Mutations in a nanobody designed against a DUF4326 domain-containing protein

The target is a DUF4326 domain-containing protein: MKIMSLGDDTNALLGVSARPIIIVNKHHGKSGEYIGRGSPLGNPFVIGKHGTREQVIAKYKVWLQEQIDKGNPVVLDELNRLGNKAIDEKGLALQCFCYPKPCHGEVIKEKLVKAMYNYFVENLKG

The starting nanobody, numbered sequentially along its chain: QVQLVETGGGLVQPGGSLRLSCTASGYDFLLRNMNWVRQAPGKGLEWLSGINANSGKTYYVDSVKGRFTISRDNAKNTLYLQMNSLQPDDTAVYFCAREDGFFSPRITLAYWGQGTQVTVSS

In silico complex, binder last:
């Protein structure tokens, strides 16, 4: 079977979909990688104090990108640890206190999925 | 558990050749970039060469370019380093290492073998 039967973008999307990243709630007894307060990727913004749930998530998205852009080693090491786990264990559960309500976990998931996609594009090319 | 085991080291005369092997287990070898690093007696770690997972693109530090060749056999989960024109200053413990991470500049060599000794002496 030829490895190159699909385009590079399609192969990268298949690689990402084989390694799902889900968000689980700690209060529901679900195990996963903790992303709440006190963790390296904990949300510094508080619902009510810093805005609505949607506004806090938006602020977190900007904040997280700023940490990545300036090379914050605490943030990058944790993102890399989580990304490596997603590949090695063929999936990843991110544990928060808010699921099924939206939270900063969705932002983390988006960054990891995009990074994993880019990794597969670079490393799946023949 | 991720395991990396280097073999093929030994004593060789100047100008000689050796081929190092690194057998990997406990992870999907095909999906990971791999590297060779060495440590001479009393010196720090020196990165030598890397090879990308699927593309097979190779990278070398200038001091070994043209003398050393990195390769991989994904069917055997094995990384190789062919070393030619060896000189006394190539004497070191040689390690293979798995590259981890996606977010520069914090991409690291997170898993290492125990190393294999290469001694170049007349």
């Amino acid at each position: 079977m030829k490895i190159m039967s699909l385009g590079d973008d399609t192969n990268a999307l298949l690689g990402v979909s084989a390694r799902p990243i889900i968000i689980v709630n700690k209060h529901h007894g679900k195990s996963g990688e903790y992303i709440g307060r006190g963790s390296p990727l904990g949300n510094p913004f508080v619902i009510g104090k810093h805005g609505t749930r949607e506004q806090v998530i938006a602020k977190y998205k900007v904040w997280l990108q700023e940490q990545i852009d300036k090379g914050n080693p605490v943030v990058l090491d944790e993102l890399n640890r989580l990304g490596n786990k997603a590949i090695d264990e063929k999936g990843l559960a991110l544990q928060c206190f808010c699921y099924p309500k939206p939270c900063h976990g969705e932002v983390i998931k988006e960054k990891l999925v995009k990074a994993m996609y880019n990794y597969f594009v670079e490393n799946l090319k023949g | 558990q991720v395991q990396l085991v280097e073999t093929g080291g030994g004593l060789v005369q100047p100008g000689g050749s050796l081929r190092l092997s690194c057998t990997a287990s406990g992870y999907d070898f095909l999906l990971r970039n791999m590297n060779w690093v060495r440590q001479a007696p009393g010196k720090g770690l020196e990165w030598l060469s890397g090879i990308n997972a699927n593309s097979g693109k190779t990278y070398y530090v200038d001091s070994v370019k043209g003398r050393f060749t990195i390769s991989r056999d994904n069917a055997k989960n094995t990384l190789y380093l062919q070393m030619n024109s060896l000189q006394p200053d190539d004497t070191a413990v040689y390690f293979c290492a798995r590259e981890d991470g996606f977010f520069s500049p914090r991409i690291t060599l997170a898993y290492w073998g125990q190393g294999t000794q290469v001694t170049v002496s007349s």

All structures and binding changes here are computed rather than measured, and reflect how a prediction model judges each variant's interface.

The first mutant, A53G+F102L, is predicted to stabilize the complex and becomes the parent sequence. In CDR2, A53 rests against target N123, whereas glycine hydrogen-bonds to it through the backbone. In CDR3, leucine keeps the phenylalanine's contacts with target N80, G83, I87 and Y119, gives up N84, and reaches A115 and M116. Binder L31 also settles against target F120 and L124. Either mutation could account for the gain.

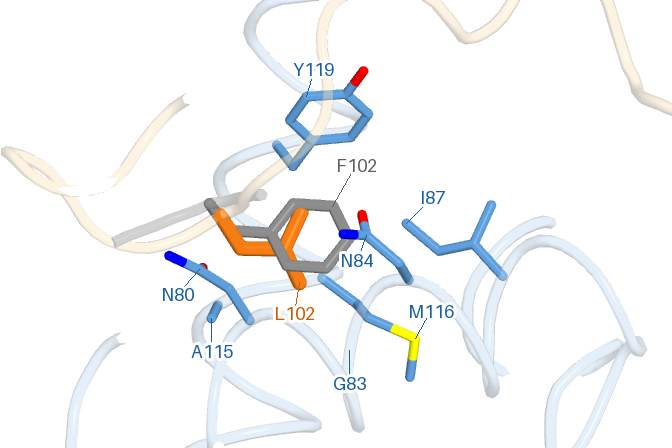
F102L beside target I87, A115, M116 and Y119, with the old side chain gray, the new one orange and target residues blue. Here and below, any dashes link polar atoms that lie close in one sampled model; a bond that most other predictions lack is treated as absent in the text.

D28W+L102G+F103N is strongly disfavored by the calculation. In the parent, D28 of CDR1 forms salt bridges with target R19 and K90, while binder F103 lies against target I68, L76, L79, L112 and A115. The mutant cannot be placed reliably on the target. Stripping the hydrophobic side chains from binder positions 102 and 103 is a likely cause, though the mutations are not tested separately.

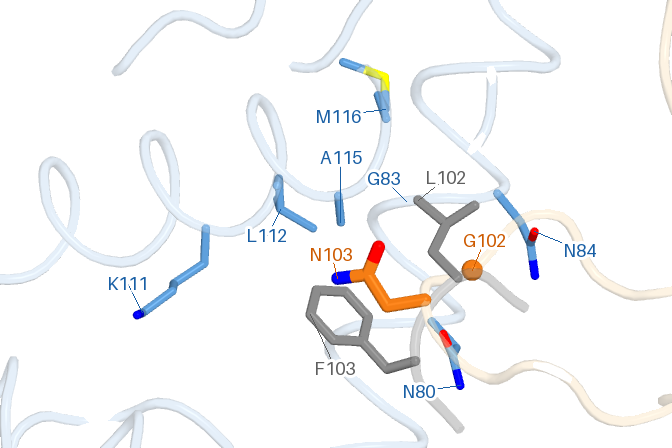
F103N and L102G, laid onto the parent's pose, near target N80, L112, A115 and M116.

R32Y+G101F+R106Y is predicted to destabilize the complex severely. Binder R32 and R106 pair with target D88 and D77, respectively, and the backbone of binder G101 hydrogen-bonds to target N84. The aromatic replacements remove both charges and add bulk where there was no side chain, which may be why no dependable binding mode emerges.

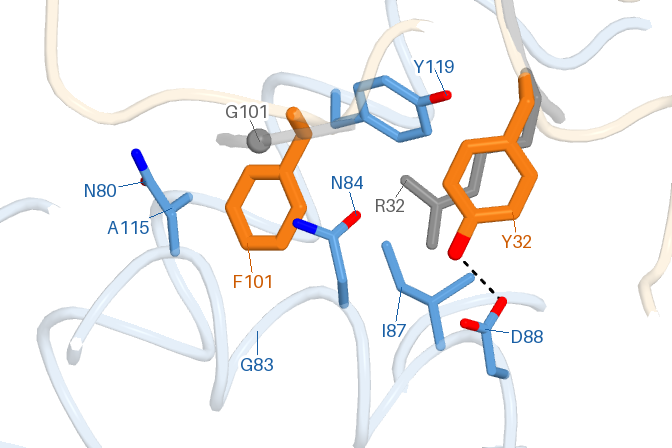
G101F and R32Y with target N80, N84, I87, D88 and Y119.

The calculation favors E99G, and it is carried forward. This CDR3 glutamate has no consistent partner on the target, but the glycine backbone hydrogen-bonds to target Y119. The surroundings rearrange too: binder R32 now leans on target I87 and Y119, and binder N33 takes over from L31 in making a backbone hydrogen bond to that tyrosine. Although backbone bonds to target N84 and K125 are lost, removing the side chain seems to let the loops fit better around the tyrosine.

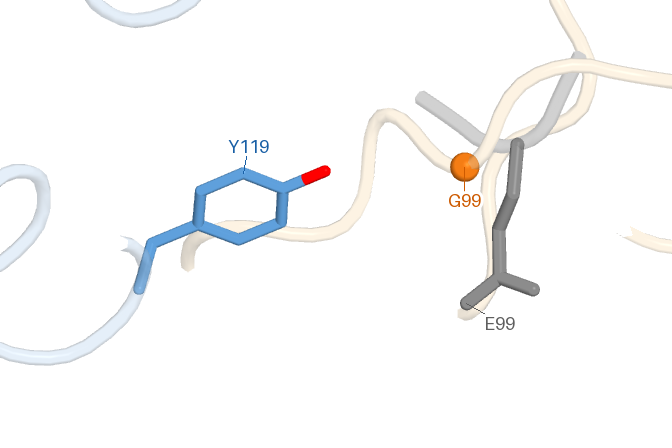
E99G next to target Y119.

L102V is predicted to destabilize the complex markedly. Valine retains the backbone hydrogen bond to target N80 and touches A115 and Y119, but loses the leucine's contacts with G83, I87 and M116. Hydrogen bonds from binder N33 and N52 disappear as well. Valine is shorter and branches closer to the backbone, so it probably cannot fill this hydrophobic patch.

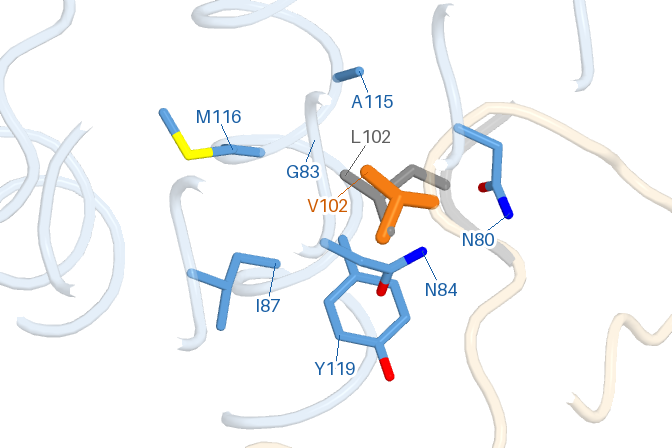
L102V among target G83, I87, A115, M116 and Y119.

The calculation strongly disfavors L31E. In the parent, this CDR1 leucine sits against target L124, and its backbone hydrogen-bonds to N123. With glutamate, the nanobody has no well-defined position on the target. Presumably a carboxylate is costly to shield from water beside a nonpolar side chain.

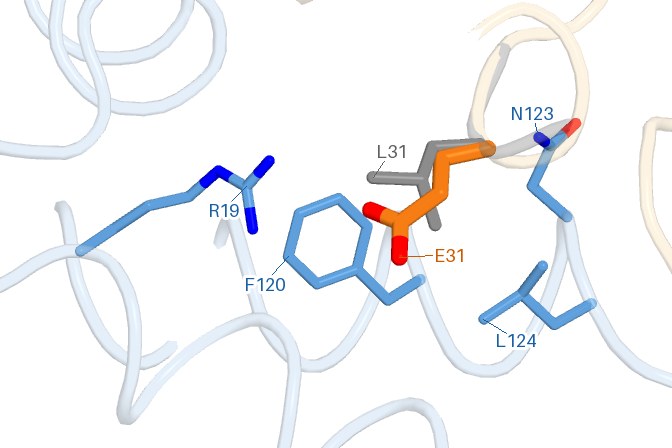
L31E, superimposed on the parent's pose, with target R19, F120, N123 and L124.

S104T is predicted to stabilize the complex and joins the parent sequence. Serine at this CDR3 position makes no lasting contact, whereas threonine lies against target L76 and N80 and hydrogen-bonds to the latter. Keeping the hydroxyl while adding a methyl group plausibly suits a spot where a leucine and an asparagine lie side by side.

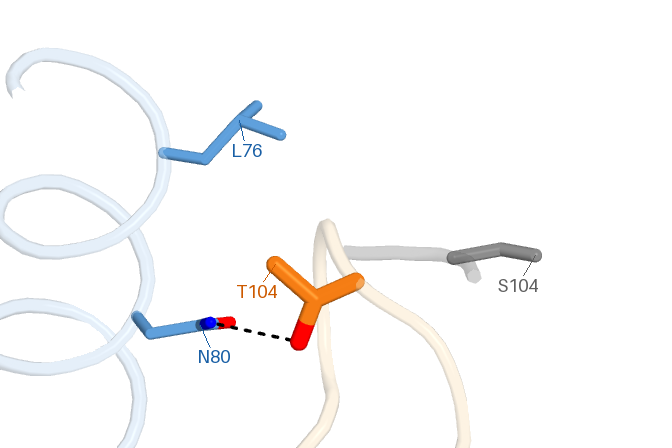
S104T beside target L76 and N80.

R98P+G101Y is heavily disfavored by the calculation. Binder R98 forms a salt bridge with target D88, while binder G101 by now only grazes target N80 and Y119. No reliable complex is predicted for the mutant. Proline removes the charge and may distort the base of CDR3, and tyrosine may crowd the interface, so either could be responsible.

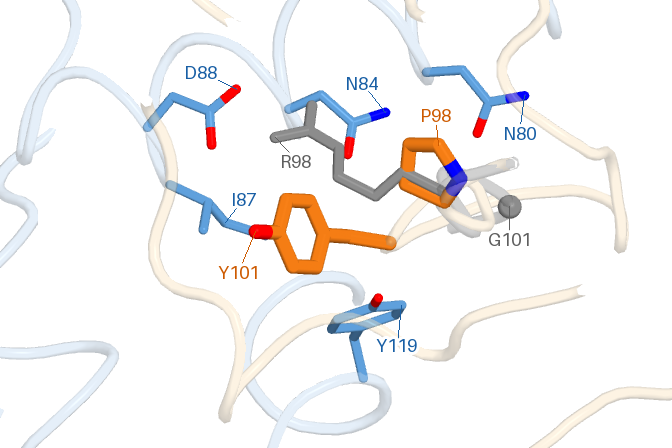
G101Y and R98P, laid onto the parent's pose, near target N80, N84, D88 and Y119.

For L102F+T104G, the prediction is a large destabilization. Phenylalanine touches target N84 again but loses M116, and glycine gives up the threonine's hold on target N80, merely brushing L76. Binder N33 also loses a hydrogen bond to target Y119. The result agrees with the earlier preference for leucine and threonine, without showing how the cost divides between them.

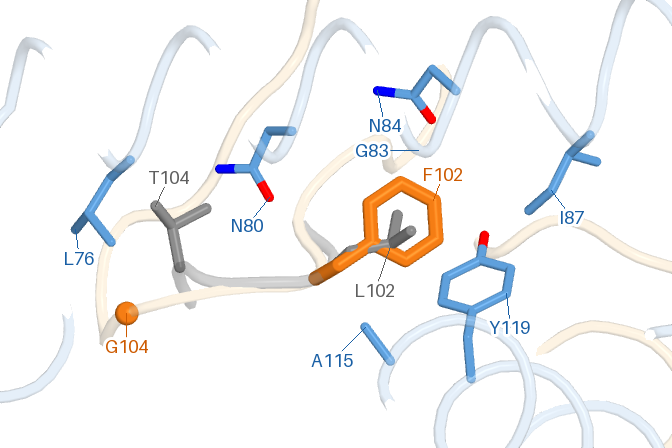
L102F and T104G with target L76, N80, N84, I87 and Y119.

S55G+T108Y+A110G is favored by the calculation, and all three mutations pass into the parent sequence. In CDR3, Y108 rests on target N80, which threonine scarcely reached, while position 110 has no persistent contact before or after. In CDR2, G55 loses the serine's backbone hydrogen bond to target N123. Elsewhere, binder L30 meets target L124, binder R32 hydrogen-bonds to target Y119, and binder N52 bonds to the backbone of target K125. The benefit may come from a resettling of the loops, and it cannot be assigned to one mutation.

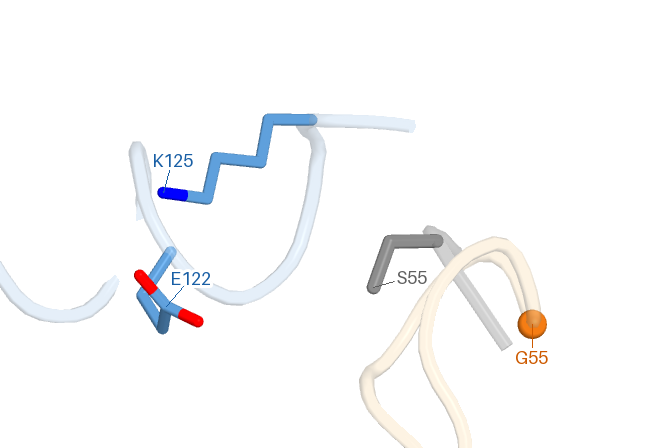
S55G near target E122 and K125.

R32K+G53A+G56A is predicted to destabilize the complex substantially. Lysine preserves the salt bridge to target D88 and the hydrogen bond to N84, but lacks the arginine's contacts with I87 and Y119. Alanine at binder position 53 trades backbone hydrogen bonds to target N123 for simple packing, and position 56 has little contact to lose. Binder D28 and L30 also let go of their partners. One reading is that position 32 needs arginine's broad guanidinium group and 53 needs glycine's close approach, though their effects are not separated.

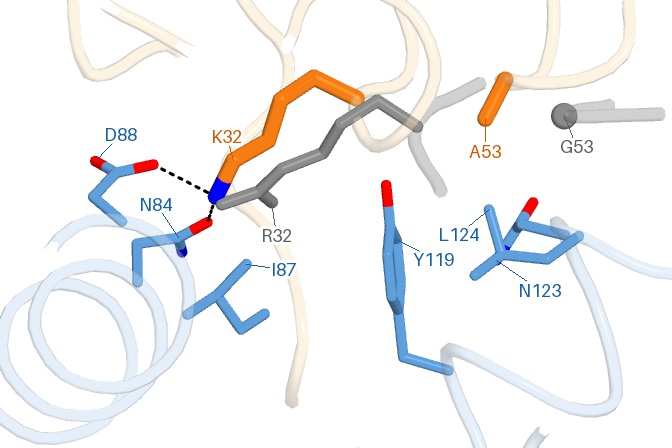
R32K and G53A with target N84, I87, D88, Y119 and N123.

On its own, R98Y is strongly disfavored by the calculation. It removes the salt bridge to target D88, and the nanobody's placement becomes uncertain. Since binder R32 is unchanged, its pairing with the same aspartate is apparently not enough, although the tyrosine ring may also fit poorly.

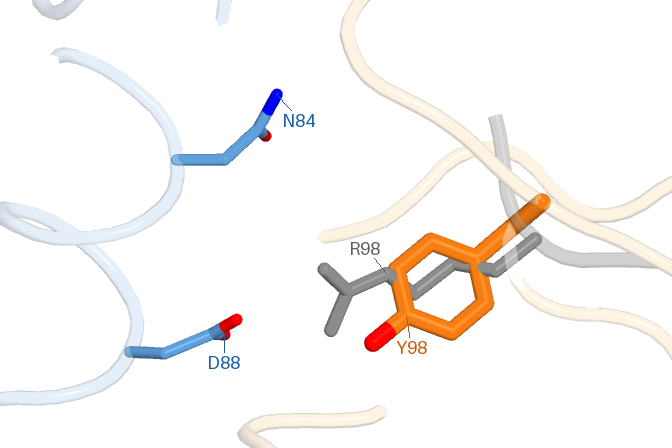
R98Y, overlaid on the parent's pose, beside target N84 and D88.

L30I leaves the predicted stability about the same, so the parent keeps leucine. This CDR1 side chain exchanges contact with target L124 for contact with target I3, and one hydrophobic partner seems about as useful as the other.

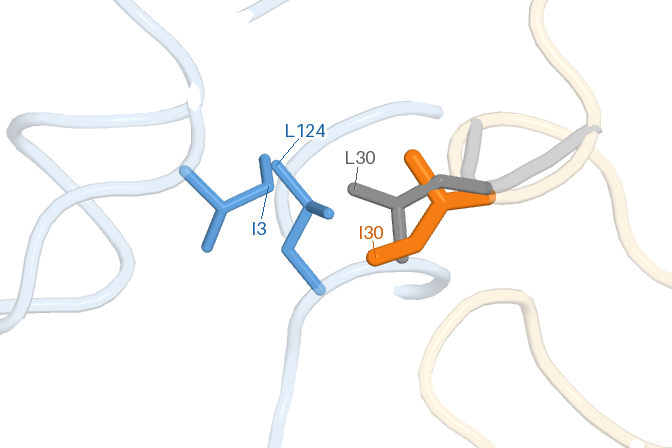
L30I with target I3 and L124.

The calculation is essentially indifferent to Y108S, which is not kept. Serine loses the tyrosine's contact with target N80 at no evident cost. This suggests that the ring was not the main reason S55G+T108Y+A110G was favored.

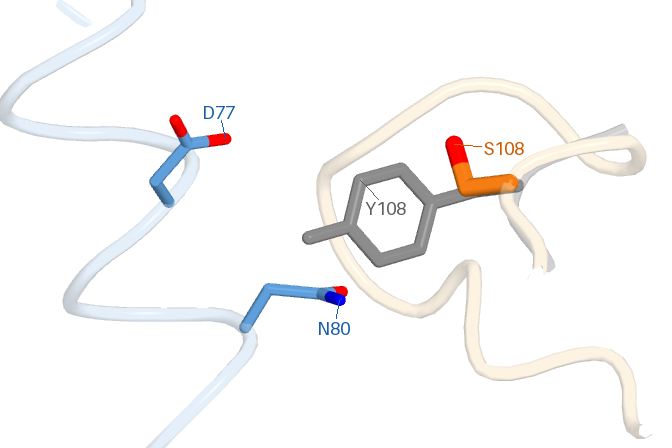
Y108S near target D77 and N80.

G99K is predicted to destabilize the complex. The backbone hydrogen bond to target Y119 survives, and binder N33 regains its own. However, binder R32 loses its hydrogen bond to that tyrosine, and binder L102 comes away from target A115 and M116. Glutamate and lysine both fare worse than glycine here, which points to size or backbone flexibility more than to the sign of the charge.

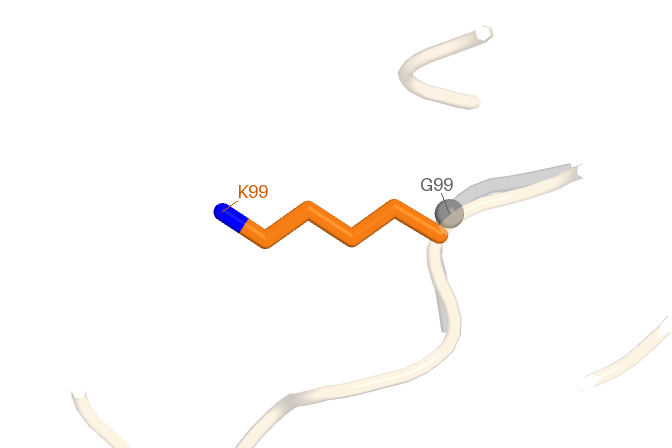
G99K, with no target residue close enough to be drawn.

D28T is neither favored nor disfavored to any clear degree, and aspartate stays. The salt bridges to target R19 and K90 give way to glancing contacts. The contacts do not explain why this costs so little, though ion pairs exposed to water often add little net stability.

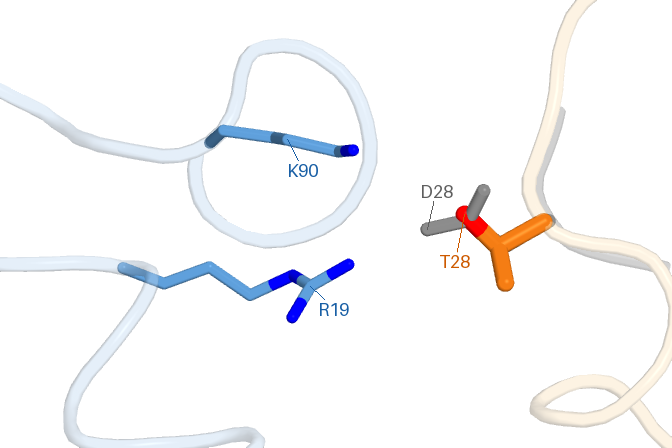
D28T beside target R19 and K90.

With Y59K, predicted stability is essentially unchanged, and the parent is retained. Neither tyrosine nor lysine at this CDR2 position engages the target consistently, which probably explains the tolerance.

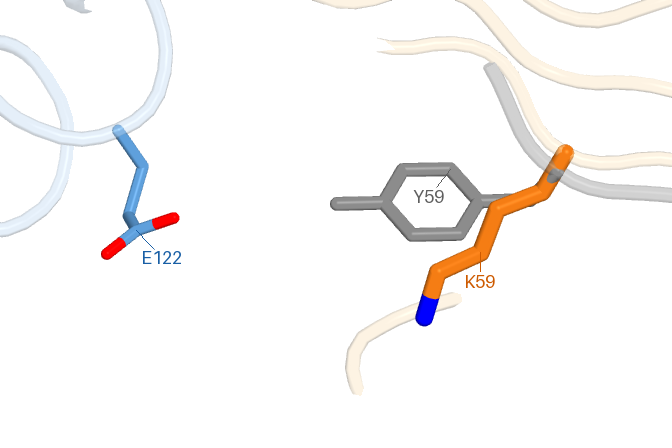
Y59K with target E122.

The best design overall carries A53G+S55G+E99G+F102L+S104T+T108Y+A110G. The calculation favors it strongly over the starting nanobody and models its interface with confidence.

Its sequence is: QVQLVETGGGLVQPGGSLRLSCTASGYDFLLRNMNWVRQAPGKGLEWLSGINGNGGKTYYVDSVKGRFTISRDNAKNTLYLQMNSLQPDDTAVYFCARGDGLFTPRIYLGYWGQGTQVTVSS

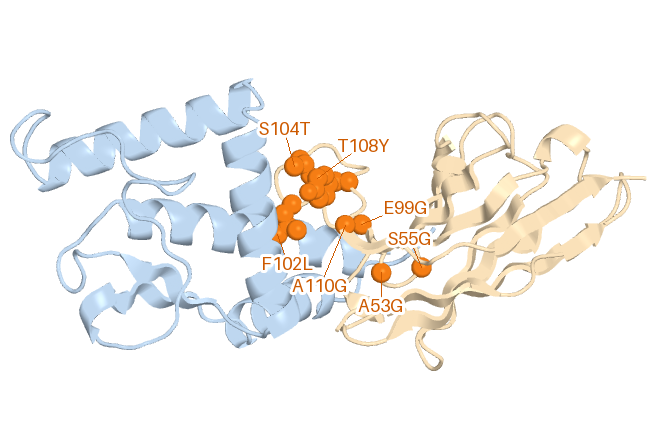
The whole final complex, with the target pale blue, the binder pale orange and the side chains that differ from the start as orange spheres.

Against this target, the predictions favor a binder that sets hydrophobic CDR3 side chains against the helices. Binder L102 covers target G83, I87, A115, M116 and Y119, binder F103 meets target I68, L79, K111, L112 and A115, and both backbones hydrogen-bond to target N80. In CDR1, L31 supplies a further nonpolar anchor on target F120 and L124. Arginines at binder positions 32 and 98 pair with target D88, the former also engaging N84, I87 and Y119.

The predictions also favor glycine at binder position 99 and, less certainly, at 53, where the backbone hydrogen-bonds to target Y119 and N123, respectively. Threonine is preferred to serine at binder position 104, although its contacts are not evident in the final model. Binder positions 28, 30, 59 and 108 tolerate the replacements tried. The changes to avoid in the binder are shortening L102, putting an acidic side chain at 31, replacing R98 and placing a long charged side chain at 99. Aromatic residues at 101 and replacements of R32 or F103 also look risky, though they appear only alongside other mutations.